# Fitting a minibinder to serine acetyltransferase

A tryptophan sits in a short loop between two helices of bacterial serine acetyltransferase, offering a broad, flat ring for a partner to lean on. Our starting partner is a helical minibinder of 93 residues. Nothing here is measured in a lab: the structures are computed, and every outcome is a prediction drawn from them.

Target sequence: MRLHSPELLWQWSRDLLRRGWKLPARIVKTVNFTLHKCLLPAEAEVGEGVILEHYALGIVMHPQVRIGKRCRIYHHVTLAAETWIGSPHFITLEDDVTIGAHCIVVARPNTPLTVGQKSVLGAGSVLTKSIPPFEIWAGNPARKIGNVSHPS

Starting binder: DDDDDDDLEELLEFLEEMDGDEFDLYLELLELAAEKAKKDGEDSETYKVANFVAKFFAAYKFGGPEAAEEVFEEFFENNPEYRGFFYERFFDQ

Folding the sequences together gives this model.
Amino acid sequence: MRLHSPELLWQWSRDLLRRGWKLPARIVKTVNFTLHKCLLPAEAEVGEGVILEHYALGIVMHPQVRIGKRCRIYHHVTLAAETWIGSPHFITLEDDVTIGAHCIVVARPNTPLTVGQKSVLGAGSVLTKSIPPFEIWAGNPARKIGNVSHPS
Amino acid sequence: DDDDDDDLEELLEFLEEMDGDEFDLYLELLELAAEKAKKDGEDSETYKVANFVAKFFAAYKFGGPEAAEEVFEEFFENNPEYRGFFYERFFDQ
Repeated sequence: MRLHSPELLWQWSRDLLRRGWKLPARIVKTVNFTLHKCLLPAEAEVGEGVILEHYALGIVMHPQVRIGKRCRIYHHVTLAAETWIGSPHFITLEDDVTIGAHCIVVARPNTPLTVGQKSVLGAGSVLTKSIPPFEIWAGNPARKIGNVSHPS
Repeated sequence: DDDDDDDLEELLEFLEEMDGDEFDLYLELLELAAEKAKKDGEDSETYKVANFVAKFFAAYKFGGPEAAEEVFEEFFENNPEYRGFFYERFFDQ
């Protein structure tokens, strides 16, 4: 068992919350922070195969986040929403999205933001609006700089 | 104080539902976290909270729910600012 993995601890916290154990889920979130210095919300919806690079060091996410399958999120990424838990507003990373190191994804207040499937946000970027699928964006503020090869 | 009863009740119910192997694994994790957090200083919020949770689980294991309740009450008497696990604010709403 990889008890120390931030992905496993995050999954455990989400499983506890779904079972109705609010305080136990928060405890596991705190352990994850203590061991790895990441803030990963038990409220998030997270698909299979998500990779948090470099042991999730410095990753911070708002609870209103949905992450698709096989997304890769590098260290020091911030997914920031200005909304409340239970709202219809989410930051959504669709399947196979890559978010480079030190990116800041900031949704406008009470506004959804979607990074489309297989898109890539280059390291050090500040993203404030949605990205269509299969695109590469970078910069502060982030702009489209290219396209991703279509899936094989 | 009164809202502390809801948190205590949830923790005790959680511990009652755990099987022994799962309990021991959870306690081992908590002790590892407390040991790691000790490097931040024994006055740090991180250490105080991690150590409290480990002691609560250990007290339940060796002294039952009444022993765990004493650990719970002592912690919040000595650290009233941590009521409701103030990490909630640190970890978002």

That tryptophan is the target's W21, and the binder's first helix surrounds it with E10, E13, F14 and E17. The binder's second helix runs along the target from W12 to L35, while F90 and F91 in its tail add contacts of their own.

Each trial mutates the binder and compares it with the parent, meaning the best design so far. At the outset, that is the starting binder.

## Trial 1: L32M

Does L32M strengthen the binder's hold on the target? Result: No, predicted binding stays roughly where it was.

In the binder's second helix, L32 only grazes the target's H4 and L35. Methionine is longer and more flexible, and it settles against the target's H4. The closer contact brings no clear benefit, so the parent is unchanged.

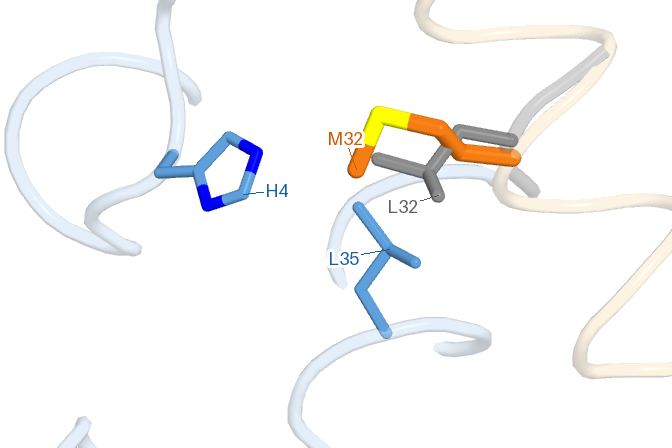
L32M beside the target's H4 and L35, with the old side chain in gray, the new one in orange and target residues in blue. Only one of the repeated predictions is pictured each time, with dashes for its possible hydrogen bonds; only those that persist from model to model count as bonds in the text.

## Trial 2: E10K

What is the net effect of giving the parent E10K? Result: A large net loss in predicted binding.

The binder's E10 lies against the target's W21, L23 and P24 and hydrogen bonds to the backbone of its K22 and L23. With lysine, the complex can no longer be modelled reliably. Glutamate can accept hydrogen bonds from backbone NH groups, whereas lysine cannot, and it brings positive charge to an already basic stretch of the target. Either could explain the loss, and the mutation is dropped.

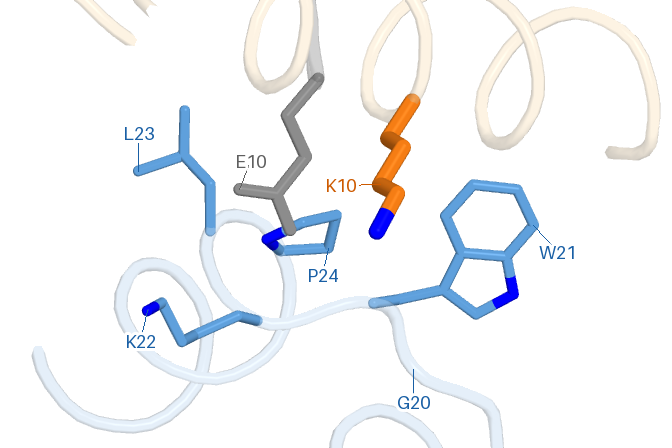
E10K with the target's G20, W21, K22, L23 and P24.

## Trial 3: E17A, E73H and E88S

Does the variant with E17A, E73H and E88S bind more tightly than the parent? Result: No, it is predicted to bind about as tightly.

Alanine gives up most of E17's contact with the target's W21. Position 73, in the binder's fourth helix, has no lasting contact before or after, and S88, in the fifth, merely brushes the target's R26. None of the three is kept.

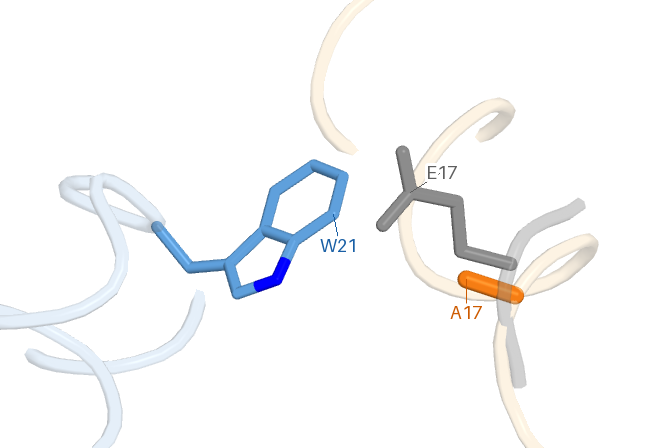
E17A next to the target's W21.

## Trial 4: D7G, A33G and Q93L

Would D7G, A33G and Q93L together hurt the binder's grip? Result: No, binding is expected to hold steady.

Glycine has no side chain, so binder position 7 loosens from the target's L23, and position 33 from its V31 and T34. The binder's last residue loses its faint contacts on becoming leucine, and its K36 and F90 lose contacts too. A new salt bridge between the binder's E22 and the target's R19 may compensate. The parent stays.

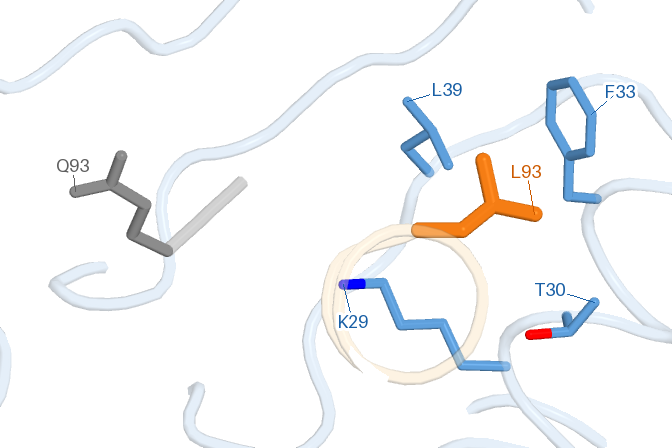
Q93L with the target's K29, T30, F33 and L39, the old binder overlaid on the new pose.

## Trial 5: D92A

What is the expected affinity change for D92A? Result: None to speak of.

This position in the binder's tail makes no consistent contact as either aspartate or alanine. Removing the charge probably matters little because it has no partner in this parent, and the mutation is set aside.

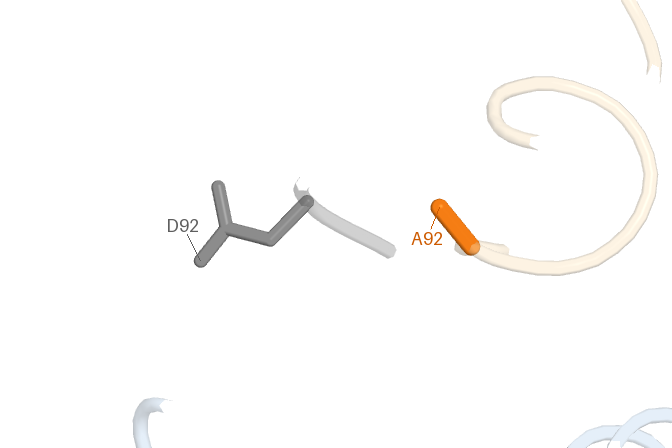
D92A, the old binder overlaid on the new pose, with no target residue near enough to draw.

## Trial 6: E17H

Would E17H make this binder worse or better? Result: Neither, according to the prediction.

Histidine loses the contact that glutamate makes with the target's W21, while elsewhere the binder's Y87 meets the target's L23. As in trial 3, this part of the first helix seems to contribute little. The parent keeps E17.

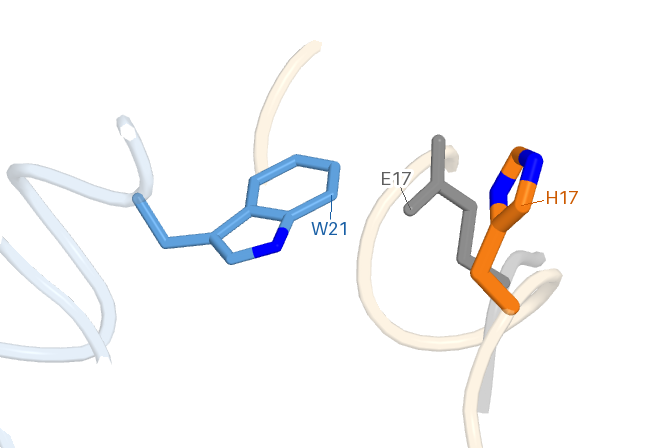
E17H alongside the target's W21.

## Trial 7: E88S

Does E88S alone strengthen the binder's hold? Result: No, modelled binding stays about the same.

Neither the long, charged glutamate nor the small, polar serine engages the target steadily from the fifth helix. Even the light touch seen in trial 3 is absent, and serine is not adopted.

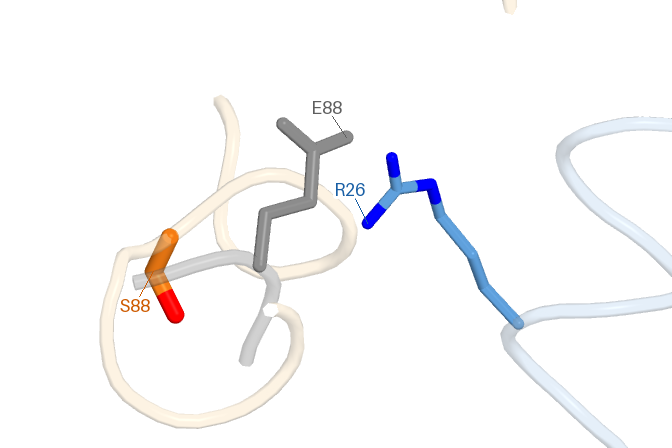
E88S with the target's R26.

## Trial 8: D7N, A37P and D92E

What is the net effect of combining D7N, A37P and D92E? Result: A large net loss in predicted binding.

In the parent, D7 rests on the target's L23, A37 just reaches the target's T34, and D92 has no regular partner. The variant gives no dependable arrangement to compare with this. Proline is the likeliest culprit, since it lacks the backbone NH that a helix needs and could bend the binder's second helix. It is not tested alone, however, and all three mutations are discarded.

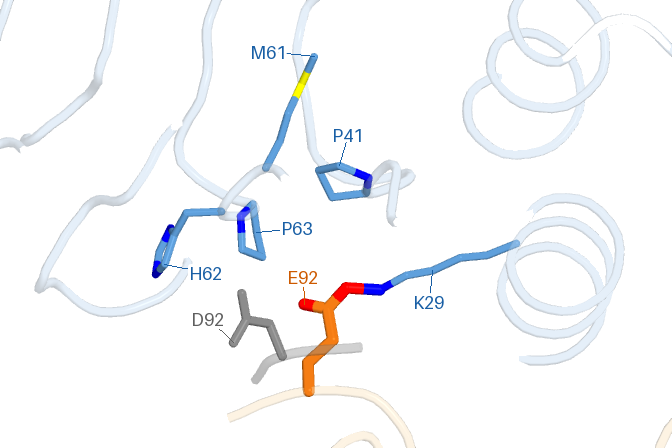
D92E with the target's K29, P41, M61, H62 and P63.

## Trial 9: L25W

Does the L25W variant bind more tightly than the parent? Result: No, just as tightly in the prediction.

L25, in the binder's second helix, hardly reaches the target's M1. Tryptophan extends to the target's H4 and W12 and hydrogen bonds to the histidine, while the binder's Y87 picks up the target's L23. The contacts do not explain why this richer interface brings no gain. The parent stands.

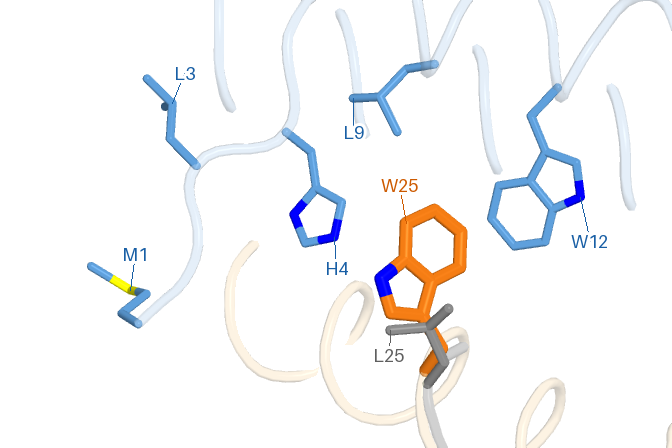
L25W among the target's M1, L3, H4, L9 and W12.

## Trial 10: L32M, Y87L and F91M

Would L32M, Y87L and F91M hurt the binder's grip? Result: No, predicted binding holds steady.

The binder's M32 again meets the target's H4, and its L87 skims the target's L23 and R26. Position 91 trades the target's K29 and L39 for R26. Two aromatic rings near the binder's end thus appear replaceable, though the set is not carried forward.

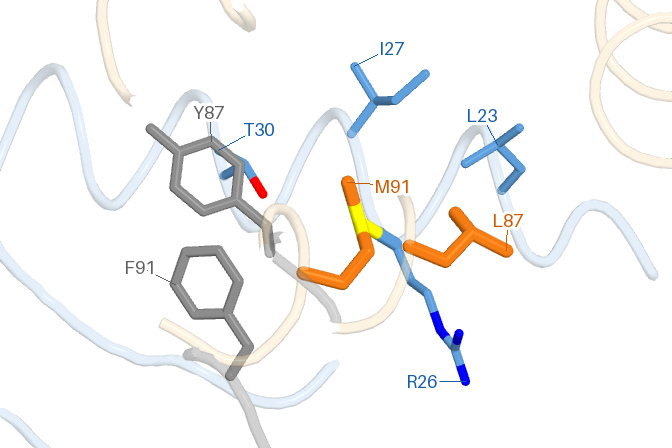
F91M and Y87L with the target's L23, R26, I27 and T30, the old binder overlaid on the new pose.

## Trial 11: F14Y, L30A and E88D

What is the expected affinity change for F14Y, L30A and E88D together? Result: A decrease.

Tyrosine keeps F14's contacts with the target's L16, W21 and P24, but adds a polar hydroxyl in greasy surroundings. In the second helix, L30A removes light contact with the target's I27 and V31. Either could be costly, though the trial cannot separate them from E88D, which only grazes the target's R26 and K29. Elsewhere, the binder's L25 gains the target's W12, and its F90 loses the target's F33. The set is dropped.

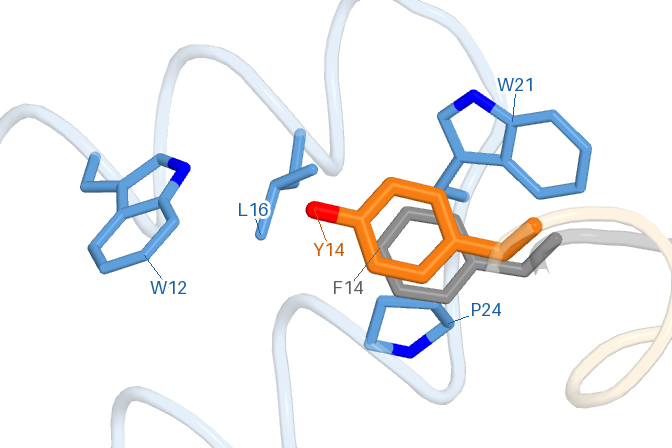
F14Y with the target's W12, L16, W21 and P24.

## Trial 12: E17A

Would E17A by itself make binding worse or better? Result: Neither, as computed.

The short alanine retains only slight contact with the target's W21. Meanwhile, the binder's E22 pairs with the target's R19, and its Y87 touches the target's L23. Glutamate again looks dispensable here, but without a gain the parent remains.

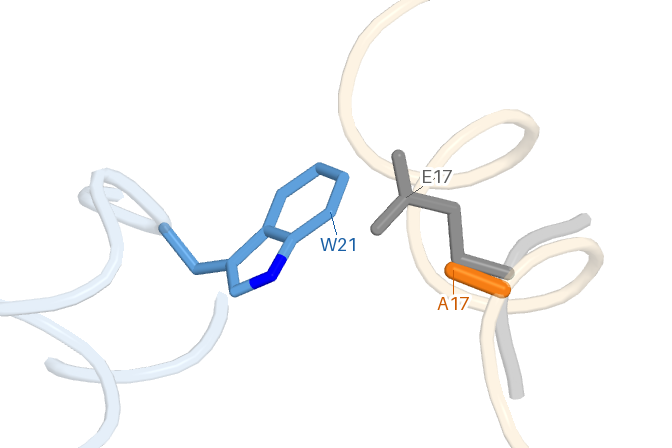
E17A beside the target's W21.

## Trial 13: E10Q

Does E10Q strengthen the binder's hold? Result: No, predicted binding gets weaker.

Glutamine has nearly the shape of glutamate, without the charge. It preserves the hydrogen bonds to the target's K22 and L23 backbone and still touches W21 and P24, but no longer nestles against L23. The binder's F90 also leaves the target's F33. Since a neutral residue hurts and a positive one hurts much more, the negative charge probably matters, perhaps by strengthening those hydrogen bonds. The parent keeps E10.

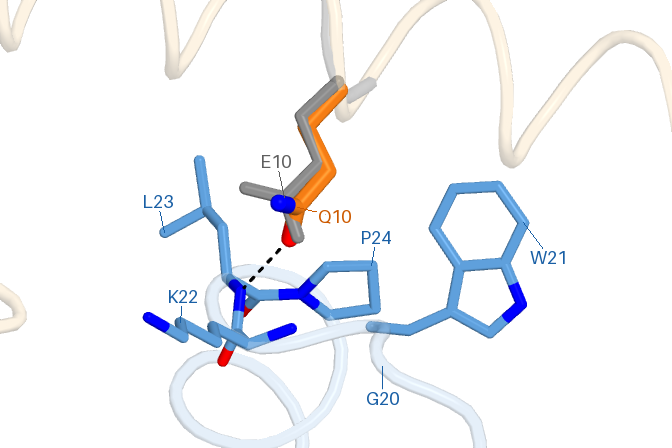
E10Q with the target's residues G20 through P24.

## Trial 14: F91E

What is the net effect of giving the parent F91E? Result: No net effect on predicted binding.

The binder's F91 leans on the target's K29 and L39, while glutamate finds no stable partner. Losing a whole aromatic ring at no evident cost suggests that this tail contact bears little weight. The mutation is not kept.

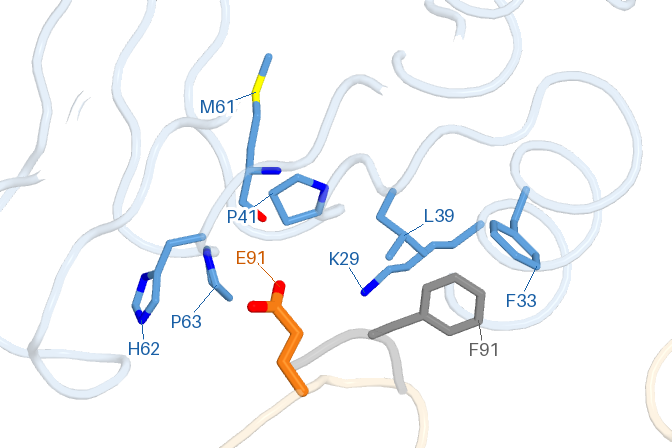
F91E with target residues including K29, F33 and L39.

## Trial 15: E88N

Does the E88N variant bind more tightly than the parent? Result: No, it is modelled as binding equally well.

Asparagine is shorter than glutamate and uncharged, and neither holds a contact with the target. This agrees with the serine result at the same fifth-helix position, and the parent is unchanged.

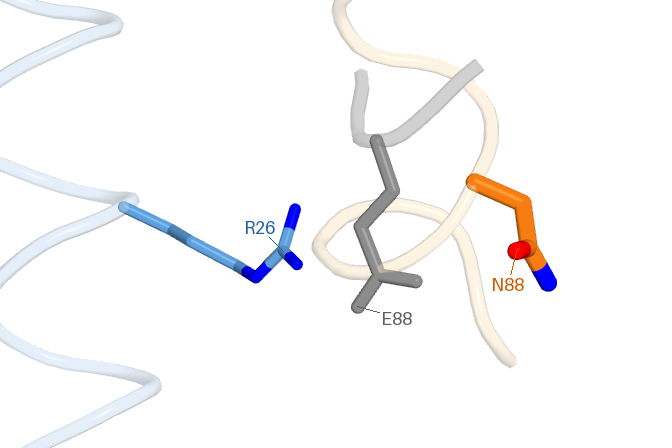
E88N with the target's R26.

## Trial 16: Y26M

Would Y26M hurt the binder's grip? Result: No, it is predicted to improve it.

Y26, in the binder's second helix, contacts the target's W12, I27 and V28 and hydrogen bonds to the backbone of its P24. Methionine keeps only W12 and V28. Nearby, however, the binder's E22 now touches and hydrogen bonds to the target's W12, and its L25 reaches the target's H4. A slimmer, flexible side chain may let the helix seat more comfortably, outweighing the lost hydrogen bond. The Y26M variant becomes the parent.

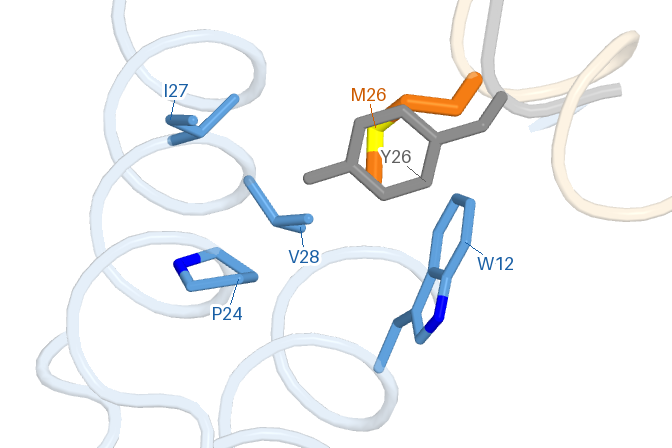
Y26M among the target's W12, P24, I27 and V28.

## Trial 17: F14W, L32M and T46H

What is the expected affinity change when F14W, L32M and T46H join the new parent? Result: An increase.

The binder's W14 keeps the target's L16, W21 and P24 and extends to I27 and V28, possibly using room freed by Y26M. Its M32 exchanges a faint touch on the target's L35 for contact with M1 and H4. In the third helix, H46 presses against and hydrogen bonds to the target's T34, which threonine scarcely reaches. The binder's K36 loses some contact with the target's L35.

L32M alone is neutral on the earlier parent, which hints at the other two, but no single mutation can be credited. All three are carried forward.

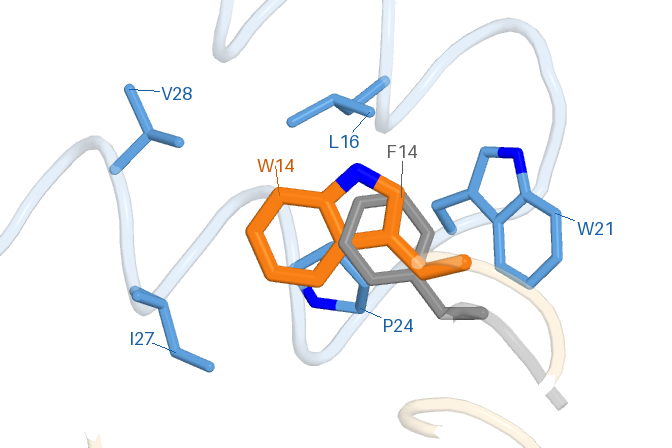
F14W with the target's L16, W21, P24, I27 and V28.

## Trial 18: F91M

Would F91M make this parent worse or better at binding? Result: Neither, in the prediction.

Here the binder's F91 only brushes the target's K29 and T30, and methionine makes no persistent contact. There seems to be little to lose at this position, and the parent is retained.

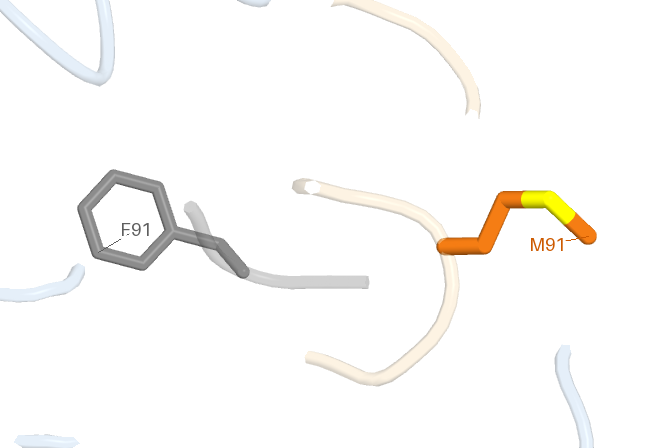
F91M, the old binder overlaid on the new pose, with no target residue close enough to show.

## What this target wants

The best design comes from trial 17 and carries F14W, Y26M, L32M and T46H. It is predicted to bind far better than the starting binder, with a confidently modelled interface.

Final binder: DDDDDDDLEELLEWLEEMDGDEFDLMLELLEMAAEKAKKDGEDSEHYKVANFVAKFFAAYKFGGPEAAEEVFEEFFENNPEYRGFFYERFFDQ

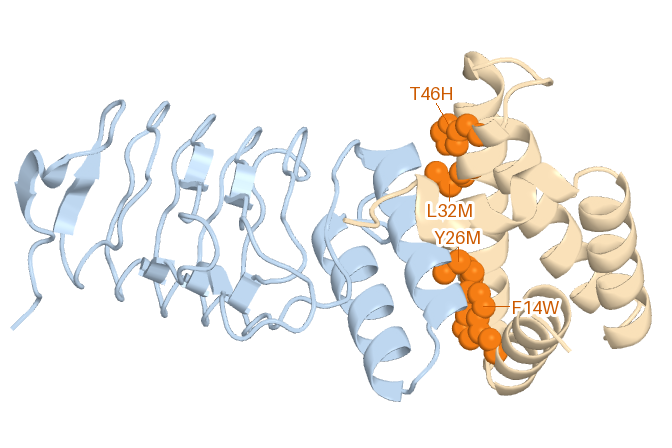
The whole final complex, with the target in pale blue, the binder in pale orange and side chains that differ from the start as orange spheres.

The predictions favor glutamate at binder position 10, where it meets the backbone just beyond the target's W21. They also favor hydrophobic side chains facing the target's helices: flexible methionine over tyrosine at binder position 26, and tryptophan at 14. That tryptophan is supported only as part of a set, with M32 against the target's M1 and H4, and H46 hydrogen bonding to the target's T34.

Binder positions 17, 88 and 91 tolerate several substitutions without predicted gain. The predictions argue against neutralizing or reversing the charge at position 10. Less certainly, because the mutations come in groups, they also discourage proline in the second helix and the pairing of tyrosine at 14 with alanine at 30.